Researcher: The target is an iron chaperone from an unclassified Macrococcus, possibly just one domain of it: MHKFDPFFDKLEDVNQLGKVQDLFEWVENTFPQLEREFKWNTPMYSDHGTFILGVSTAKAHISIAPENKTMERFKDKIEAAGYTQTAGLFKVKWKQEFDYNLLKEMIEYNIEDKKDVETFWRK

The starting binder is a 116-residue nanobody: QVQLVESGGGLVQPGGRLRLSCAASGFTSEPDVTQWYRQSPGTERELVAAIASGEWLIDYGDSVKGRFTISRDNAKTTVYLEMNSLKPEDTATYYCSAEQGDDEYWGRGTQVTVSS

Predicted complex (target, then binder):
Amino acid sequence: MHKFDPFFDKLEDVNQLGKVQDLFEWVENTFPQLEREFKWNTPMYSDHGTFILGVSTAKAHISIAPENKTMERFKDKIEAAGYTQTAGLFKVKWKQEFDYNLLKEMIEYNIEDKKDVETFWRK
Amino acid sequence: QVQLVESGGGLVQPGGRLRLSCAASGFTSEPDVTQWYRQSPGTERELVAAIASGEWLIDYGDSVKGRFTISRDNAKTTVYLEMNSLKPEDTATYYCSAEQGDDEYWGRGTQVTVSS
């Protein structure tokens, strides 16, 4: 049983479901130390108990939330990849490709920057 | 020092609407997640809605989805719950809650009563 099954069950479009599953499979294969968290009907990944990455969906896109600090650090690279962004997330439209090199950089940054963080959220 | 204050509760007829406010003070930065919970006598407290900093996460309980909307003022510390199409089953004390770091804060609650 996959911890994210309640989230997958609400995605009725087969192509959207497949795209989200591909993302999660990539994250878990690339960073096997990350643990699945499911809070507020939202899939998340943590490392040693601290939040690393959150994923949600909207009608037009997937939202990827790597925390505000990471958004600010990678602001220019996110823009260059063609993704719209807010202070806390960037949006990958359903027809857009994931920039896996950029995702890898952001997750690696979070893991290292938060290696001594013992709370779920940054203080 | 840190305080959450709910307001906007009251008595309303079925089908009516209310807007609850959760005003936060004493926080040094925006809470990571702000939530609305509700509880009726003899029941467990249930999640009504949640909103994360930067709005990257918004969630609703199944019983209120489509009728309630959580939002936050653009620059600030007030979180709203807009409640439409209210039913007698929505009668409860509504509590605002905020998570910041490892800390959890709660307001004292505001009563919503839906009755003809």

How does it sit?

Modeller: Every structure and binding effect here, however plausible, is computed rather than measured. Numbering runs sequentially along each chain, without an antibody scheme.

The binder's Val33, Gln35, Ala50, Leu57, Asp59 and Glu99 gather around the target's loop residue Trp40, while its Asp32, Val33 and Glu99 meet target Trp121. Binder Trp56, in CDR2, lies across the target's strands. We call the best design so far the template.

Researcher: The first round is p.Leu57Val. Is it predicted to be the better binder?

Modeller: Yes, predicted better, so it becomes the template. In CDR2, Leu57 rests against target Trp40 and Thr42, whereas the shorter valine only grazes target Ser56. Binder Leu47 now meets target Trp40, and binder Ser53 and Gly54 gain hydrogen bonds to target Asn68 and Thr86. Binder Trp56 and Asp59 give up some contacts, but the loop may settle better overall.

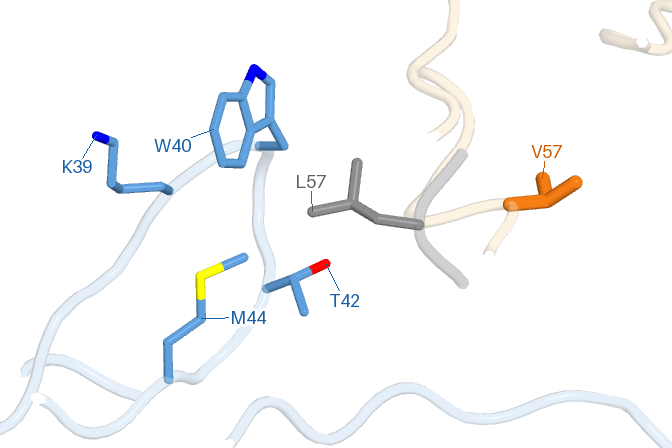
The p.Leu57Val site by target Trp40, Thr42 and Met44, with the old side chain gray, the new one orange and target residues blue. These views use one predicted model apiece and draw its polar contacts as dashes; a bond that most other predictions lack is treated as absent in the text.

Researcher: Describe how p.Trp56Leu binds compared with the template.

Modeller: It is predicted to bind far more weakly. The tryptophan covers the target's Met44, Phe51, Gly54, Ala65 and Leu89 and hydrogen-bonds to its Ser56. With leucine, no reliable pose emerges, suggesting that a smaller hydrophobic group cannot replace the broad ring.

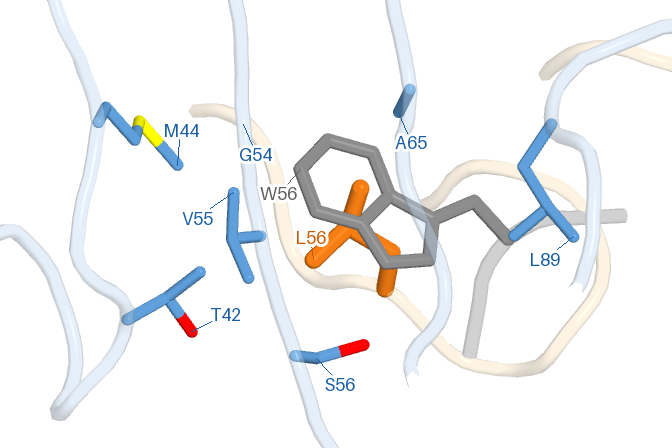
Mutation p.Trp56Leu among target Met44, Ser56, Ala65 and Leu89.

Researcher: I'm deciding whether to order p.Gly54Asn. Better or worse?

Modeller: Far worse; predicted binding drops, and the pose becomes uncertain. The binder's Gly54, in CDR2, uses its backbone to hydrogen-bond with target Thr86 and the backbone of target Gly88. That close approach may not tolerate an added side chain.

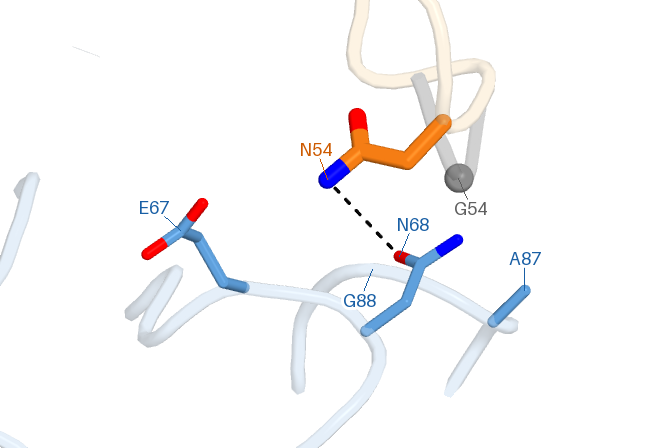
Mutation p.Gly54Asn near target Asn68, Ala87 and Gly88.

Researcher: Sort p.Ala50Glu: stronger binder, weaker binder or no change.

Modeller: A far weaker binder in the predictions, with no dependable placement. This CDR2 alanine sits against target Trp40. Glutamate probably forces both bulk and charge into a snug nonpolar contact.

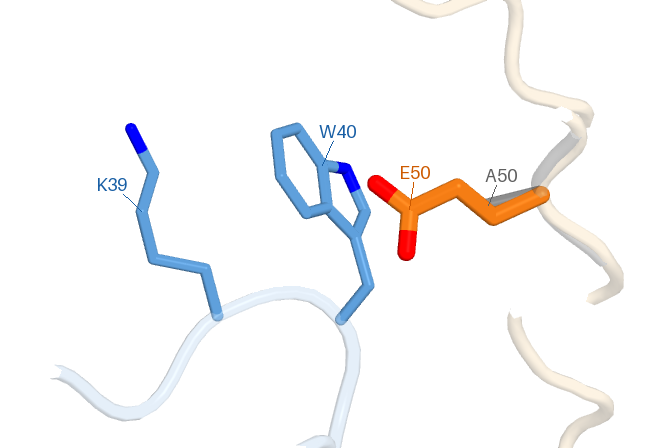
Mutation p.Ala50Glu laid onto the earlier design's pose, beside target Lys39 and Trp40.

Researcher: Does p.Gln35Leu come out as the better binder?

Modeller: Yes, predicted better, and it is carried forward. The CDR1 glutamine both touches and hydrogen-bonds to target Trp40. Leucine keeps only the packing, so a nonpolar neighbour apparently suits that ring better. Binder Glu55 also gains contact with target Thr86, and binder Asp102 bonds to the backbone of target Phe120.

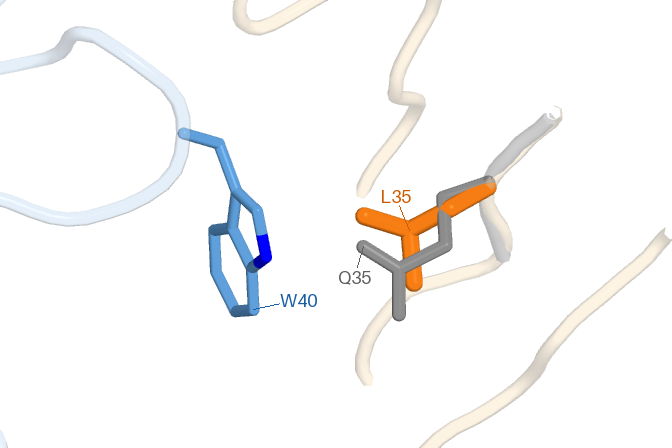
Mutation p.Gln35Leu beside target Trp40.

Researcher: How does p.Glu55Phe compare with the updated template?

Modeller: It is expected to bind more weakly. Glu55, in CDR2, leans on target Thr86, while phenylalanine merely brushes target Thr86 and Leu89. Binder Trp56 regains target Thr42, but the new ring seems to find no surface to bury itself against.

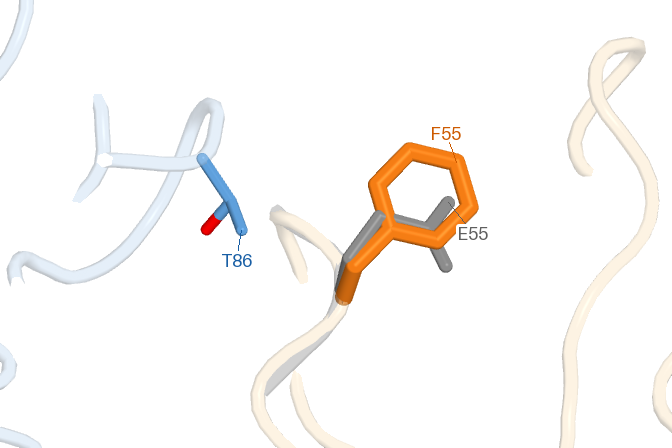
Mutation p.Glu55Phe beside target Thr86.

Researcher: If I order p.Ser53Val, should I expect better or worse binding?

Modeller: Worse; modelled binding drops. The CDR2 serine hydrogen-bonds to target Asn68. Valine has no polar group to do that and makes only glancing contact with target Asn68 and Gly88, which plausibly explains the loss.

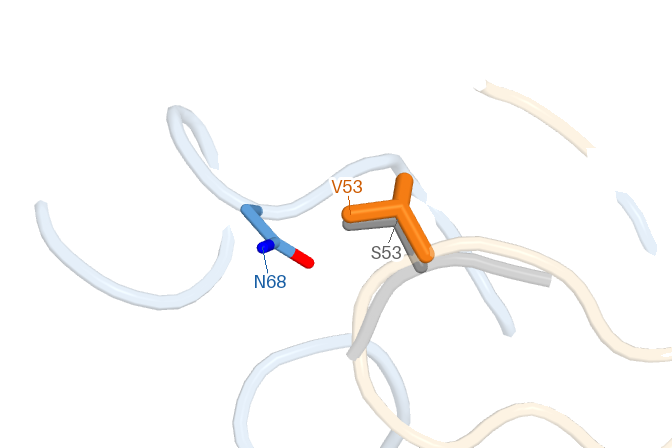
Mutation p.Ser53Val next to target Asn68.

Researcher: Which bin takes p.Glu99Leu: stronger, weaker or unchanged?

Modeller: Weaker, by prediction. Glu99, in CDR3, lies against target Trp40 and hydrogen-bonds to target Trp121. Leucine preserves the packing but loses that bond, and binder Asp102 loses its bond to target Phe120. This position appears to need a polar tip.

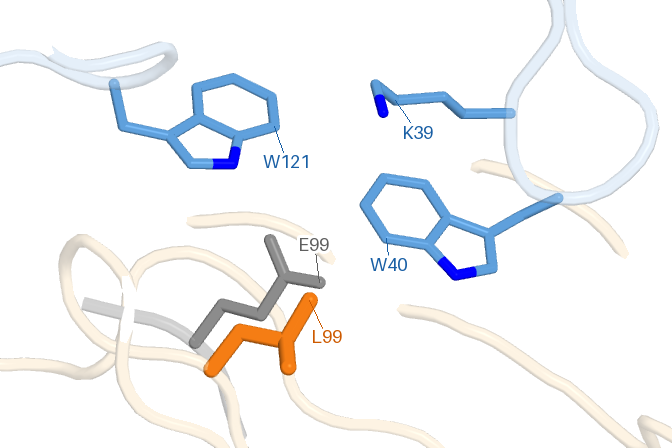
Mutation p.Glu99Leu with target Lys39, Trp40 and Trp121.

Researcher: Is p.Asp102Thr predicted to beat the template?

Modeller: No, predicted worse. Threonine still touches target Thr119 but lacks the aspartate's hydrogen bond to the backbone of target Phe120. Binder Glu99 also lets go of target Trp121. Together with the previous round, this suggests that the two CDR3 acids support each other's placement.

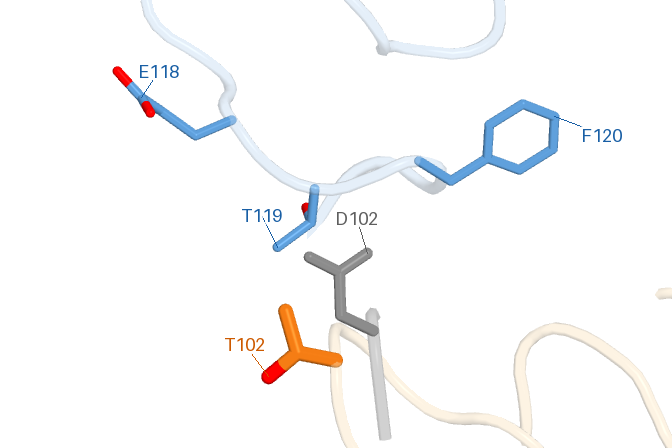
Mutation p.Asp102Thr alongside target Glu118, Thr119 and Phe120.

Researcher: Describe the binding of p.Asp32Ala relative to the template.

Modeller: It is predicted to bind more tightly and becomes the new template. Both residues at this CDR1 position touch target Trp121, but alanine does so without putting a charge against the ring, which may allow a closer fit. Binder Gly101 gains a backbone hydrogen bond with target Trp121, framework Tyr37 gains a bond to target Trp40, and binder Trp56 reaches target Thr42 again.

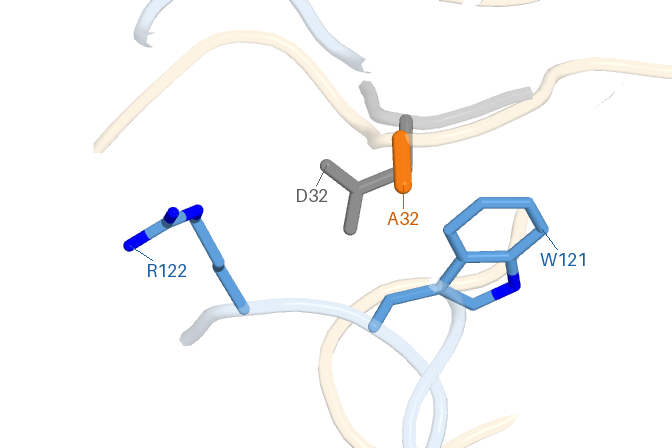
Mutation p.Asp32Ala by target Trp121 and Arg122.

Researcher: I'm considering an order for p.Trp56Gly. Better or worse?

Modeller: Far worse; computed binding falls and no trustworthy pose remains. Glycine removes the whole ring that spans the target's strands and bonds to its Ser56. As with leucine, the likely problem is leaving that surface uncovered.

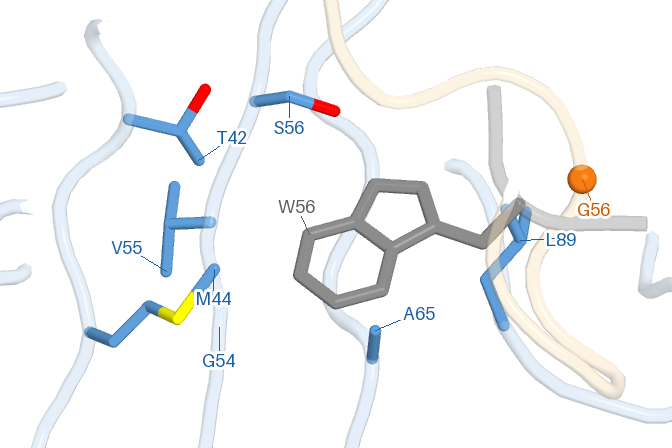
Mutation p.Trp56Gly laid onto the earlier design's pose, near target Thr42, Met44, Ser56 and Leu89.

Researcher: Classify p.Gly54Ser as stronger, weaker or unchanged.

Modeller: A weaker binder, as modelled. Serine keeps the backbone bond to target Gly88 and rests against it, but the bond to target Thr86 goes. Binder Ser53 and Glu55 lose target Asn68 and Thr86 respectively, so even a small side chain seems to displace this stretch of CDR2.

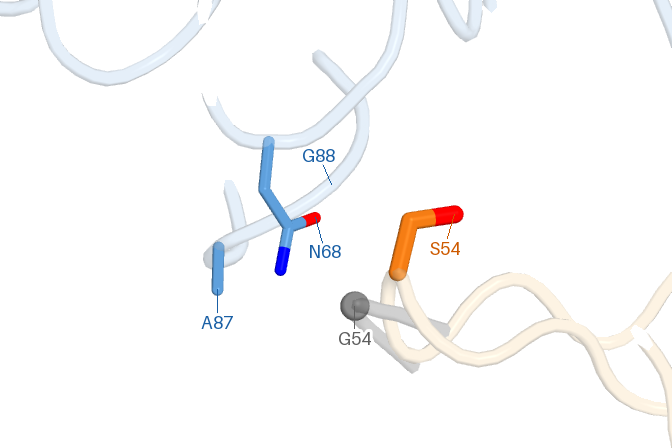
Mutation p.Gly54Ser near target Asn68, Ala87 and Gly88.

Researcher: Is p.Glu30Gln the better binder in the predictions?

Modeller: No, predicted comparable, so the template stays. The CDR1 glutamate only skims target Asn68, and glutamine makes no lasting contact. The charge probably matters little at this edge of the interface.

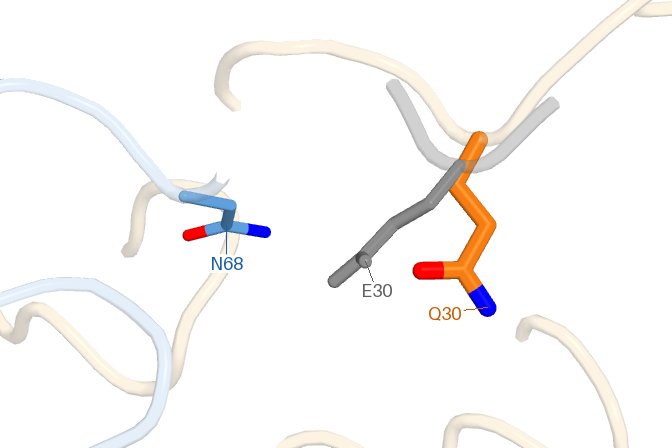
Mutation p.Glu30Gln near target Asn68.

Researcher: How does p.Ser53Arg bind next to the template?

Modeller: It is expected to bind about as well and is not adopted. Arginine trades the hydrogen bond to target Asn68 for one to the backbone of target Arg122, while binder Gly101 loses its own bond to that residue. The changes may cancel. Unlike valine, arginine still finds a polar partner.

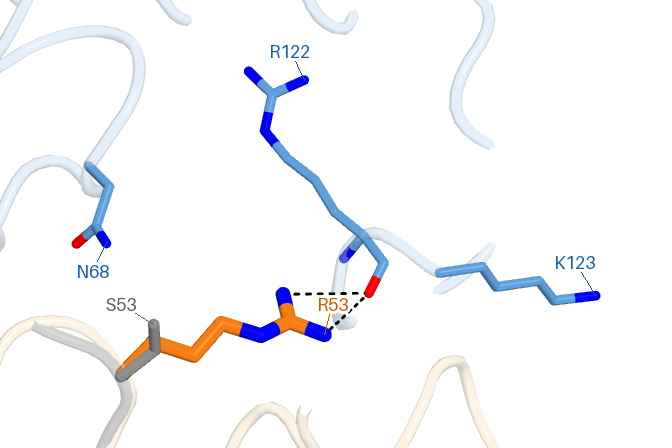
Mutation p.Ser53Arg with target Asn68, Arg122 and Lys123.

Researcher: Before I order p.Gly54Ala, is it better or worse?

Modeller: Far worse, the predictions say. The bonds to target Thr86 and Gly88 disappear, alanine holds no stable contact, and binder Ser53 loses target Asn68. Glycine may permit a backbone shape or close approach that even a methyl group disturbs.

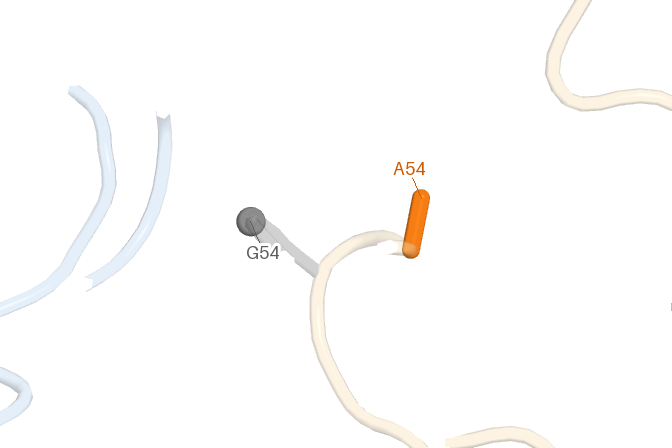
Mutation p.Gly54Ala with the old binder laid onto the new pose, where no target residue is near enough to draw.

Researcher: Where does p.Gly101Pro fall: stronger, weaker or no change?

Modeller: Predicted far weaker. This CDR3 glycine pairs its backbone with those of target Trp121 and Arg122. Proline, which has no amide hydrogen and restricts the chain, instead presses against target Thr119, Trp121 and Lys123. Binder Asp102 swaps target Thr119 and Phe120 for a salt bridge with target Lys123, and binder Tyr37 loses its bond to target Trp40. The new contacts apparently cannot replace the backbone pairing.

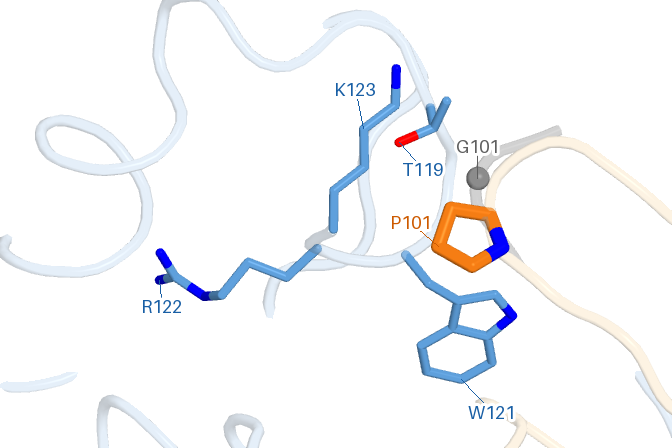
Mutation p.Gly101Pro among target Thr119, Trp121, Arg122 and Lys123.

Researcher: Is p.Ile58Trp predicted to be the better binder?

Modeller: No, predicted far worse. Both side chains at this CDR2 position touch target Trp40, Thr42 and Met44, and binder Asp59 loses its hydrogen bond to target Asn41. Crowding is possible, but the contacts alone do not explain so large a drop.

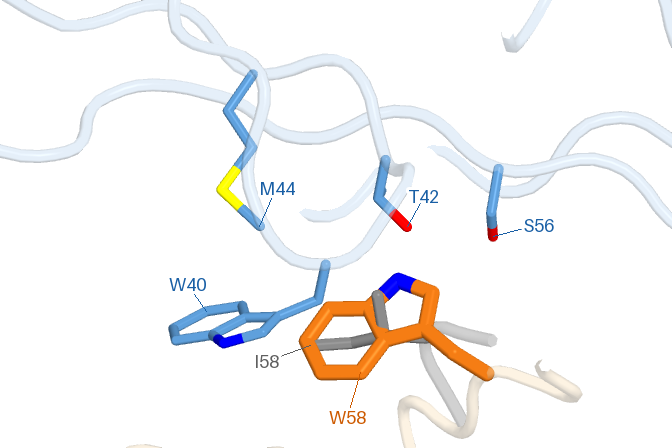
Mutation p.Ile58Trp by target Trp40, Thr42 and Met44.

Researcher: Describe how p.Gly54Met compares with the template.

Modeller: It is modelled as binding far more weakly. Methionine reaches target Asn68 and keeps the backbone bond to target Gly88, yet loses the one to target Thr86. Every replacement tried here fares worse, pointing to a need for glycine itself, though why serine costs least is unclear.

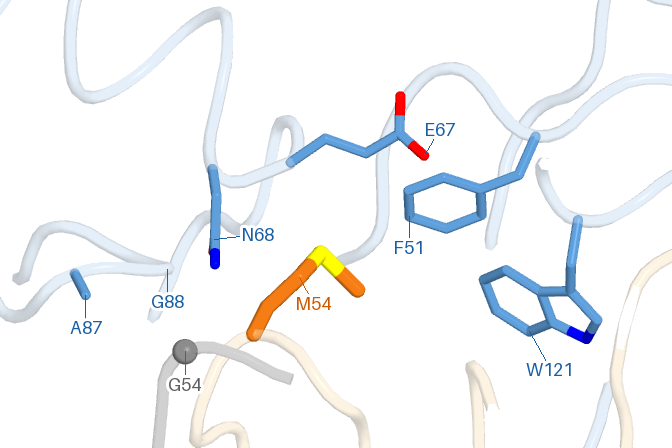
Mutation p.Gly54Met near target Phe51, Asn68, Gly88 and Trp121.

Researcher: Which design comes out best overall?

Modeller: The one combining p.Leu57Val, p.Gln35Leu and p.Asp32Ala, predicted to bind far better than the start, with a confidently modelled interface: QVQLVESGGGLVQPGGRLRLSCAASGFTSEPAVTLWYRQSPGTERELVAAIASGEWVIDYGDSVKGRFTISRDNAKTTVYLEMNSLKPEDTATYYCSAEQGDDEYWGRGTQVTVSS

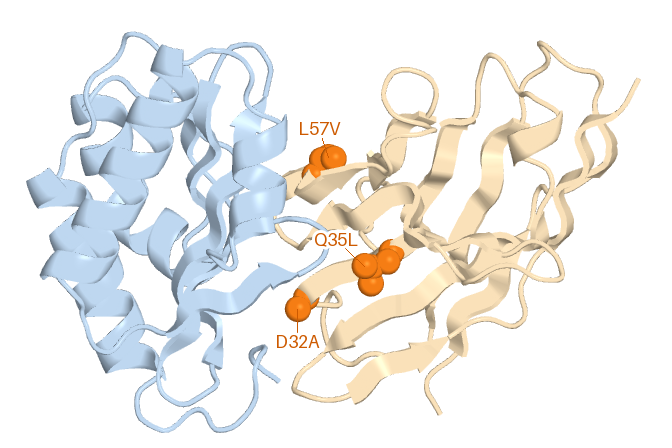
The final complex, with the target pale blue, the binder pale orange and side chains that differ from the start as orange spheres.

Researcher: What does this target want from a binder?

Modeller: The predictions favor compact nonpolar side chains around the target's Trp40 and Trp121, as with binder Ala32, Leu35, Ala50 and Ile58. They favor binder Trp56 spread across the target's strands, with valine rather than leucine next to it at 57.

The target's loops call for hydrogen bonds. Binder Gly54 brings its backbone to target Thr86 and Gly88, and binder Gly101 pairs with target Trp121 and Arg122. The binder's Glu99 and Asp102 supply further bonds, and its position 53 does best with a polar side chain. Position 30 seems indifferent to losing its charge.

On the binder, the predictions argue against shrinking Trp56, adding a side chain at 54, or putting proline at 101. They also disfavor acids at 32 and 50, large rings at 55 and 58, and trading away the hydrogen bonds at 53, 99 and 102.